The target is a phage tail protein from Burkholderia.

Target sequence: MNKEQIFAAITPATHQEPIKALGGAKLRFKELSGDARESLTRNMGDDFSNARFEALVVVSTVVDDRDNPMFTLDDVAALRKSRATAISEMAAVSMRINNIGAAAEADAAKN

Starting antibody Fv, numbered sequentially along each chain: VH: QVQLQESGPGLVKPSETLSLTCTVSGSSIREYFWHWVRQPPGKGLEGLGVINSKGKTLYNSALMSRVTISKDNSKSQVSLKMSSLTAADTAVYYCARGFGFIFLDVWGQGTTVTVSS VL: DIQMTQSPSSLSASLGDRVTISCSASQGIGSGLNWYQQKPDGTVKLLIYYAEFQDSGVPSRFSGSGSGTDYTLTISSLQPEDIATYYCQQYYDPPLTFGGGTKLEIK

The predicted pose of the binder on its target:
């Protein structure tokens, strides 16, 4: 496997997943890069709110059909006021996609 | 592979301060939340507190006057201090990595602390 | 704080059995519930998060279900390495709180 093949294999992918709270509608979730993960956790450090944490996970990973962010940080307040079950499900799906744990750590060992 | 290892004294006297260190390898500690959890003999798990990615802390309300959690990013270490120990503080003490508050995905092996004269 | 109640406190079952462990919350927790396995040597691992999603590398025989206040962890076919104490833990509202544990023994 050469360098180009390695980079292609480790490029953040996008996954399409059904969301029950949206009637089974499919959303697109992008894998977090190391930089995106660092940004997410820095923003989470502003407080200890689970509603904020879940909204930030959604903002960091949900993308449109061109893989551009669906939401921005400006949307966090609105997301936190939305149906909690929908936001929680979207955040949980994002975390499942990202295999939060040992595999992500191997890629993020840069500090 | 991420590994967490707790270290500190196994035996501590009442009224003294417990000082434990969690050494993290295979992971940056900067991006995650770091939790301390204890388990008294024959009892369940009890969260003590958490330090977030910006160094802010949230403590178990029953213990907050006695608990301090800190971290040193350059040494990849997370620390717990607990003052005014009593026999009720005898427990296995774990550090754990949190993805925020959602789950604790990596745990240390635990270190046993006995509070006894 | 949200109180988590597990039942039974201990359980004995035969290899190959289907095992269920229950967890009740003092209020609705919106599937904000995790399951952990603590081996006899004290090692703790995350099994299930968001009531039903398996952590990476968790055997398929472990599954979670439930909603509102009532949740279950199921082991579809008990294996020798499943000897452990199982804890539920809510993350719906800080502080994080754990159930009292269910000790699972074989036989």

The structures and binding effects described here, however plausible, are computed rather than measured.

## Heavy-chain Asn52→Ser

Asn52, in CDR-H2, hydrogen-bonds to the backbone of target Gly45 and packs against Gly45 and Phe48. In the modelled complex, Asn52→Ser enhances affinity and is carried forward.

Serine keeps the hydrogen bond and the Phe48 contact. The pose shifts, and heavy-chain Lys54 loses its salt bridge to target Asp46. The shorter side chain may let the antibody settle more comfortably against this target loop.

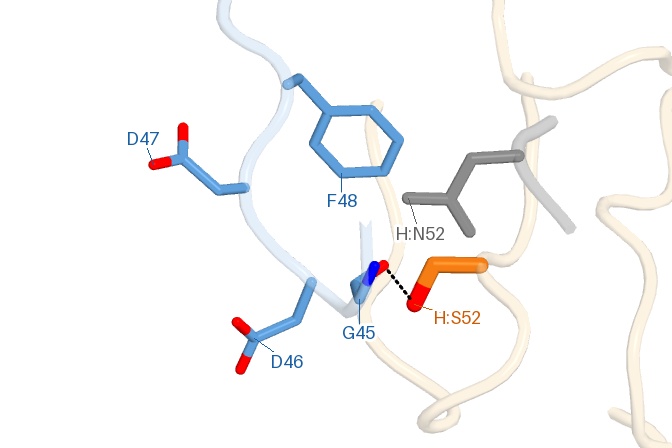
Heavy-chain Asn52→Ser beside target Gly45, Asp46 and Phe48, with the old side chain gray, the new one orange and the target blue. The close-ups each come from a single predicted structure, whose polar contacts are dashed; the text goes by what most predictions agree on, which may be fewer bonds.

## Light-chain Tyr50→Met

Tyr50, in CDR-L2, rests on target Ala92 and Met95. With Tyr50→Met, the binder is predicted to grip the target far worse, so tyrosine stays.

Methionine reaches target Phe53 and Met95 but leaves Ala92. A flexible, nonpolar chain apparently covers this helical surface less well than the ring.

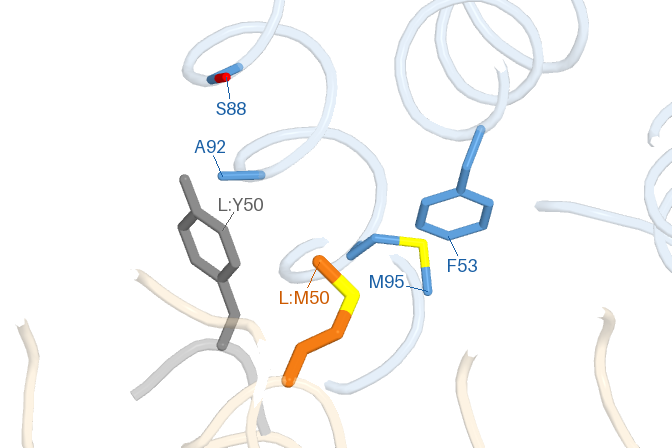
Light-chain Tyr50→Met with target Phe53, Ala92 and Met95.

## Heavy-chain Glu31→Tyr

In the best design so far, Glu31 of CDR-H1 forms a salt bridge with target Arg42. Checked in silico, Glu31→Tyr looks like a large downgrade and is dropped.

Tyrosine only grazes target Glu38, Thr41 and Arg42. The likely cost is giving up a charge pair for a ring that finds little to pack against.

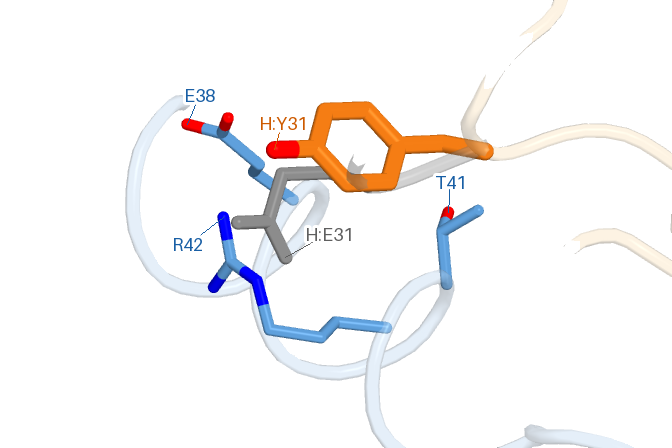
Heavy-chain Glu31→Tyr near target Glu38, Thr41 and Arg42.

## Heavy-chain Phe33→Leu

Phe33, also in CDR-H1, contacts target Thr41, Met44 and Phe48. The computed result for Phe33→Leu is weaker binding, and phenylalanine remains.

Leucine just brushes Met44, and the pose moves. Hydrophobicity alone seems insufficient: spanning these residues probably takes the ring's reach and breadth.

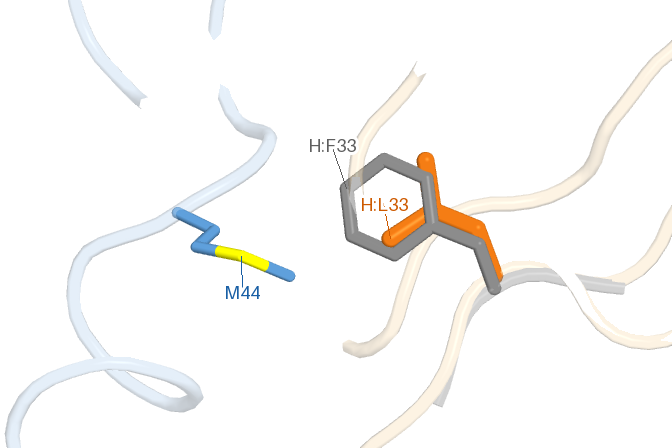
Heavy-chain Phe33→Leu near target Met44, with the old binder laid onto the new pose.

## Heavy-chain Glu31→Leu and Phe99→Trp

Glu31 pairs with target Arg42, while Phe99 in CDR-H3 lies against target Arg37, Leu40, Phe53 and Ile100. After both substitutions, the binder is expected to hold on much more loosely than the best design so far. Neither is kept.

In a shifted pose, Leu31 touches Arg37 and Glu38, and Trp99 touches Arg37 and Met95. Both the lost salt bridge and the disturbed hydrophobic packing could contribute, and this variant cannot separate them.

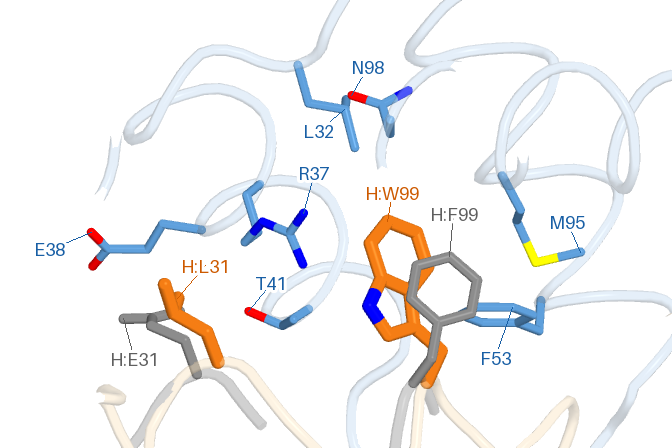
Heavy-chain Glu31→Leu and Phe99→Trp with target Arg37, Glu38, Phe53 and Met95, the old binder laid onto the new pose.

## Heavy-chain Ser52→Asn and light-chain Phe53→Tyr

Ser52 contacts target Gly45 and Phe48, and the binder's Phe53, in CDR-L2, packs on target Met95 and Arg96. If these substitutions were made, binding would probably be compromised, so both are set aside.

The pose shifts, Asn52 resumes its original contacts, and Tyr53 meets target Ala92, Val93 and Arg96. Undoing the earlier serine gain could explain the result, leaving the tyrosine's own effect unknown.

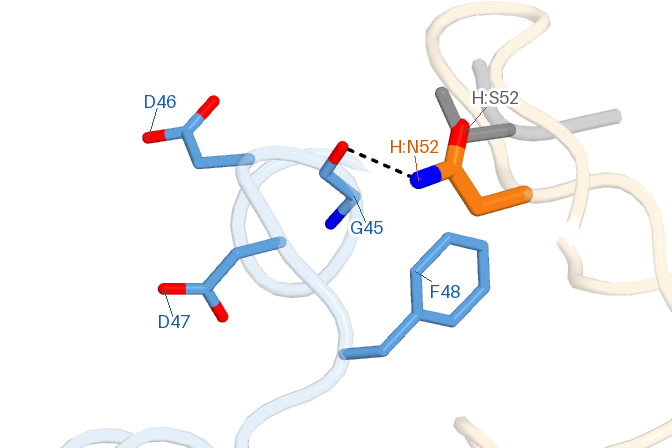
Heavy-chain Ser52→Asn beside target Gly45, Asp46 and Phe48.

## Heavy-chain Phe101→His and Asp105→Glu

In CDR-H3, Phe101 covers target Phe48, Ser49, Asn50 and Phe53, while Asp105 forms a salt bridge with target Arg37. The double variant is predicted to be roughly affinity-neutral and is not adopted.

Glu105 preserves the salt bridge. His101 packs only on Phe48 but adds a hydrogen bond to its backbone, which may offset the lost packing.

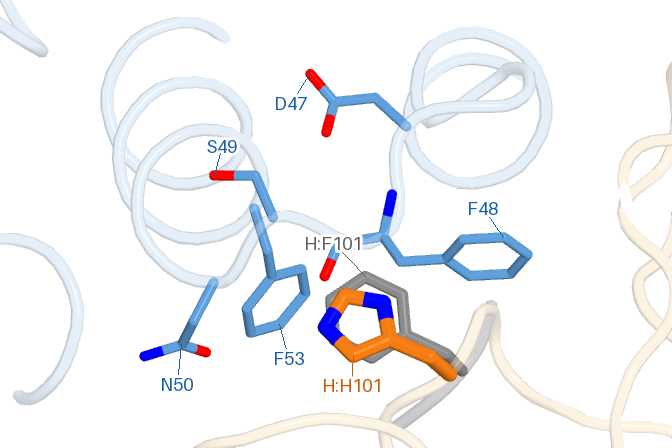
Heavy-chain Phe101→His with target Phe48, Ser49, Asn50 and Phe53.

## Light-chain Tyr50→Arg

Tyr50 still sits on target Ala92 and Met95. With Tyr50→Arg, the modelled binder grips the target better, and this becomes the best design so far.

Arginine keeps both contacts and adds a salt bridge to target Glu54. Its long stem can pack while its tip pairs with the acid, a combination methionine could not offer and a plausible source of the gain.

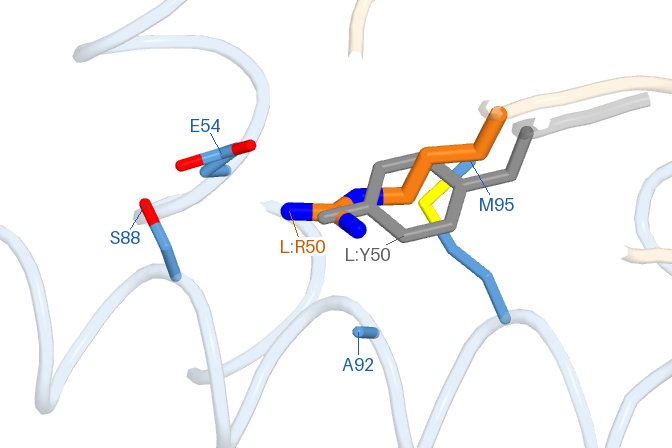
Light-chain Tyr50→Arg with target Glu54, Ala92 and Met95.

## Heavy-chain Phe103→Tyr and light-chain Tyr49→Phe

Phe103 in CDR-H3 packs along target Ile100, Gly101 and Ala102. Framework Tyr49 lies on the same stretch, hydrogen-bonding to the backbone of target Met95 and Ile100. In silico, the pair looks like a downgrade and is discarded.

Tyr103 gains backbone hydrogen bonds to Ile100 and Gly101, while Phe49, lacking a hydroxyl, loses both of its own. The salt bridge from light-chain Arg50 also disappears. The new bonds seem not to repay the losses, though neither substitution can be blamed alone.

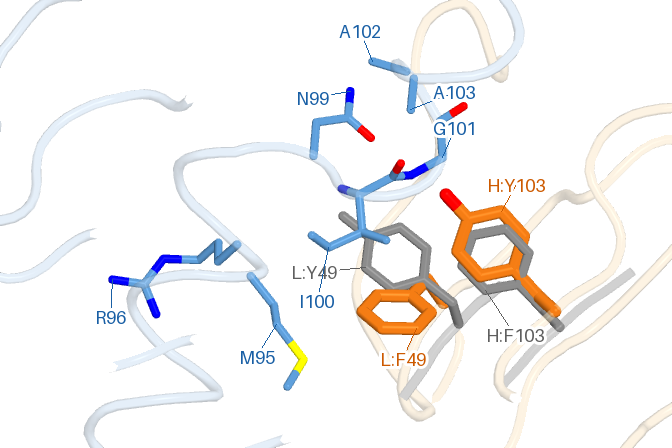
Light-chain Tyr49→Phe and heavy-chain Phe103→Tyr around target Met95, Ile100, Gly101 and Ala102.

## Heavy-chain Phe33→Met

Phe33 now packs against target Met44, Gly45 and Phe48. Much weaker binding is computed for Phe33→Met, which is rejected.

The variant cannot be placed reliably on the target, so its contacts are unknown. Together with the leucine result, this suggests that the site prefers a rigid aromatic face.

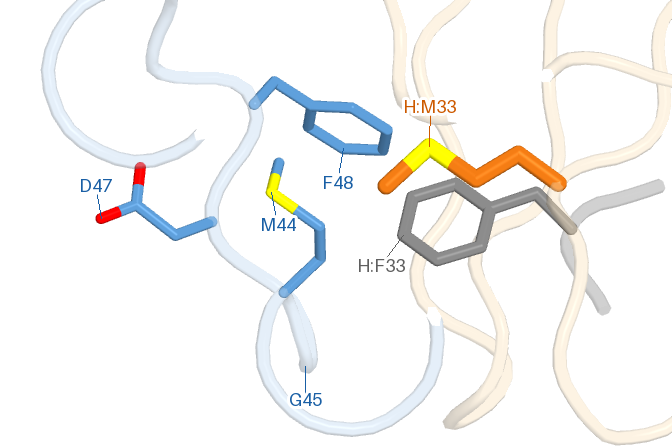
Heavy-chain Phe33→Met near target Met44, Gly45 and Phe48.

## Heavy-chain Phe101→Asn

Phe101 lies across target Phe48, Ser49 and Asn50. After Phe101→Asn, the predicted hold is looser than that of the best design so far, and the ring is retained.

Asparagine touches only Phe48. Unlike histidine, it has no ring and makes no compensating hydrogen bond, which may be why the reduced packing matters here.

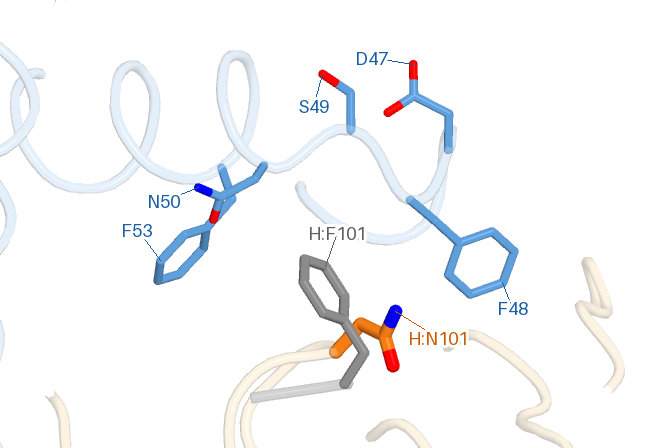
Heavy-chain Phe101→Asn with target Phe48, Ser49 and Asn50.

## Heavy-chain Leu58→His

Leu58, in CDR-H2, is one of several side chains surrounding target Phe48. Making Leu58→His would probably compromise binding severely, so leucine stays.

No dependable pose emerges to explain why. A polar imidazole may be a poor replacement in the greasy lining around Phe48.

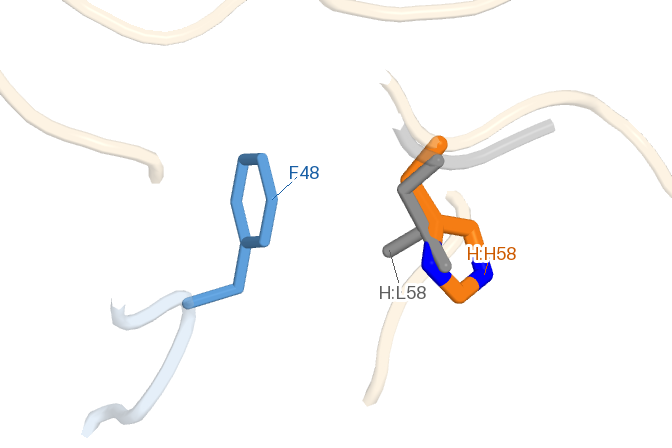
Heavy-chain Leu58→His beside target Phe48.

## Heavy-chain Lys54→Val and Gly100→Asn

Lys54 in CDR-H2 leans on target Gly45, and Gly100 in CDR-H3 makes only slight contact with target Met44. This variant is predicted to reduce affinity sharply and goes no further.

Its pose is too uncertain to show a cause. Valine removes a positive charge near target Asp46, while asparagine may crowd or reshape CDR-H3; either could matter.

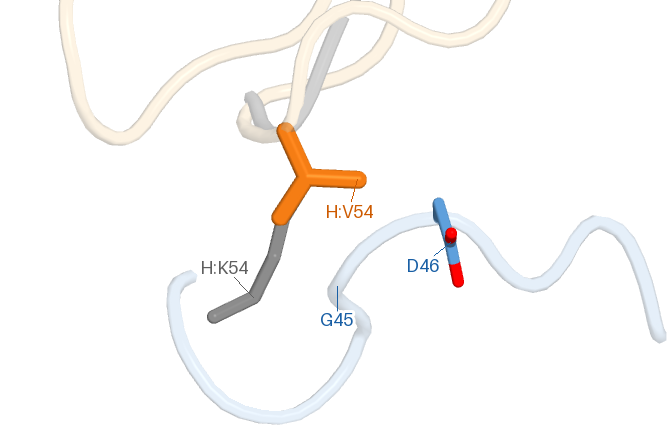
Heavy-chain Lys54→Val near target Gly45 and Asp46, with the variant laid onto the earlier design's pose.

## Heavy-chain Thr57→Ala and light-chain Gly32→Arg

Thr57 in CDR-H2 skims target Phe48, and Gly32 in CDR-L1 has no consistent target contact. With both substitutions, the binder is expected to grip better, and both are carried forward.

Ala57 makes no lasting contact. Arg32 packs on target Asn50, hydrogen-bonds to Ser88 and takes over the Glu54 salt bridge from light-chain Arg50. These contacts make arginine the likelier contributor, although it is never tested alone.

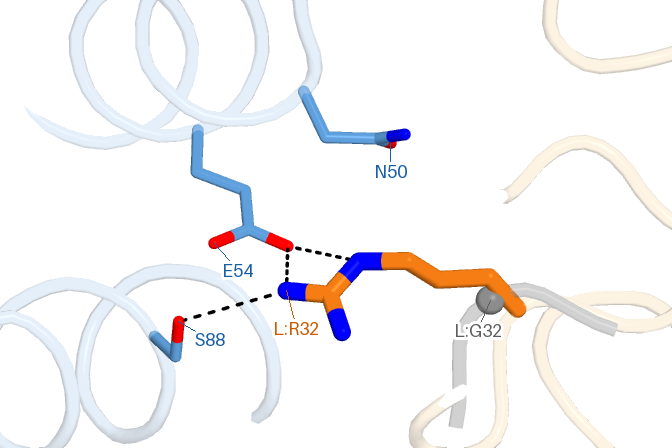
Light-chain Gly32→Arg with target Asn50, Glu54 and Ser88.

## Heavy-chain Phe99→Trp

Phe99 now nestles among target Arg37, Leu40, Thr41, Met44, Phe53 and Ile100. Checked computationally on its own, Phe99→Trp looks like a major downgrade and is not kept.

The pose shifts, and tryptophan retains only Arg37 and Ile100. The larger indole probably cannot fit where phenylalanine sits, which could also account for the earlier double variant containing it.

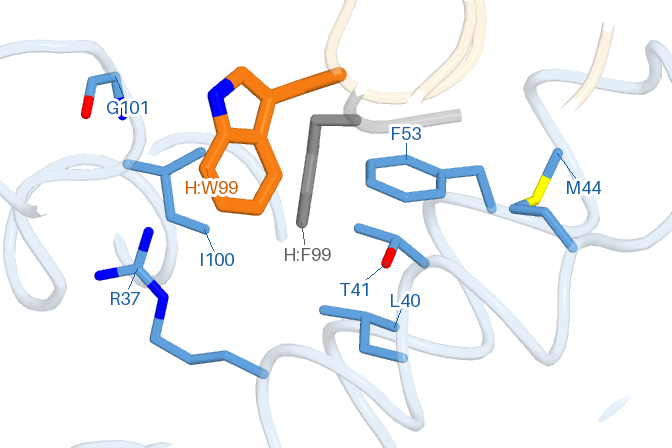
Heavy-chain Phe99→Trp among target Arg37, Leu40, Thr41, Met44, Phe53 and Ile100.

## Heavy-chain Phe101→Pro

Phe101 again contacts target Phe48, Ser49 and Asn50. The computed outcome for Phe101→Pro is far weaker binding, so phenylalanine remains.

Proline touches target Met44, Phe48 and Phe53 but abandons Ser49 and Asn50. It lacks an aromatic face and constrains the backbone, possibly straining CDR-H3.

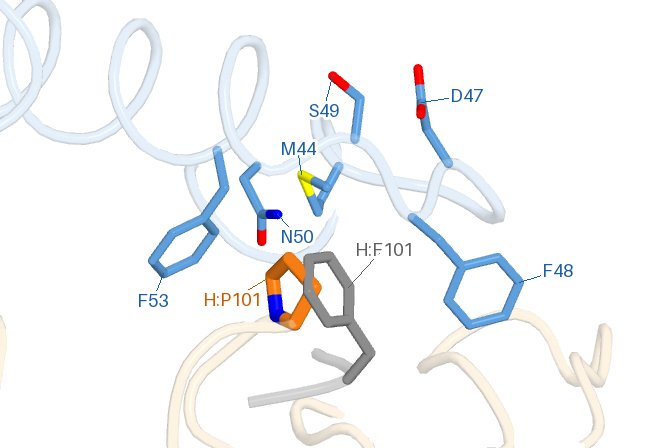
Heavy-chain Phe101→Pro with target Met44, Phe48, Asn50 and Phe53.

## What this target wants

The best design overall carries heavy-chain Asn52→Ser and Thr57→Ala with light-chain Gly32→Arg and Tyr50→Arg. It is predicted to bind far better than the starting antibody, with a confidently modelled interface.

Final sequence: VH: QVQLQESGPGLVKPSETLSLTCTVSGSSIREYFWHWVRQPPGKGLEGLGVISSKGKALYNSALMSRVTISKDNSKSQVSLKMSSLTAADTAVYYCARGFGFIFLDVWGQGTTVTVSS VL: DIQMTQSPSSLSASLGDRVTISCSASQGIGSRLNWYQQKPDGTVKLLIYRAEFQDSGVPSRFSGSGSGTDYTLTISSLQPEDIATYYCQQYYDPPLTFGGGTKLEIK

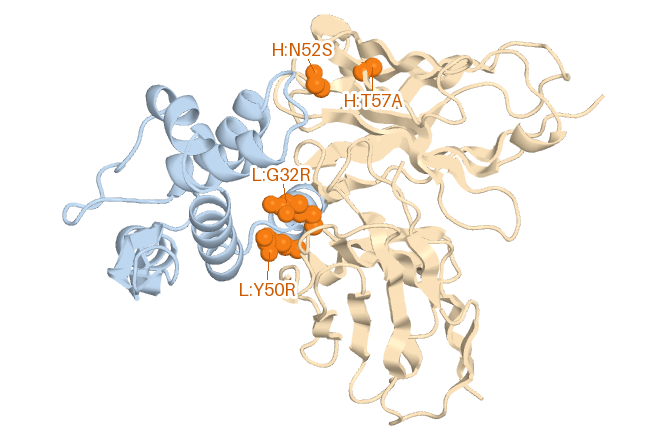
The final complex, with the target pale blue, the binder pale orange and side chains that differ from the start as orange spheres.

The predictions favor a closely fitted hydrophobic center. Heavy-chain Phe99 occupies the patch around target Leu40, Met44, Phe53 and Ile100, while heavy-chain Phe33, Leu58 and Phe101 surround target Phe48. Positions 33 and 101 do best with flat rings, and histidine appears tolerable at 101, at least alongside Asp105→Glu. Nearby, heavy-chain 52 prefers a small polar serine.

Around that center, the predictions favor complementary charges: acids at heavy-chain 31 and 105 facing target Arg42 and Arg37, and a light-chain arginine, at 32 or 50, reaching target Glu54. Light-chain Tyr49, with its hydrogen bonds to the target backbone, also seems worth keeping.

They argue against enlarging heavy-chain Phe99, replacing Phe33 with an aliphatic side chain, making Leu58 polar, putting proline or asparagine at 101, or removing the charge of Glu31. At light-chain 50, they disfavor methionine and prefer arginine, which offers both packing and charge.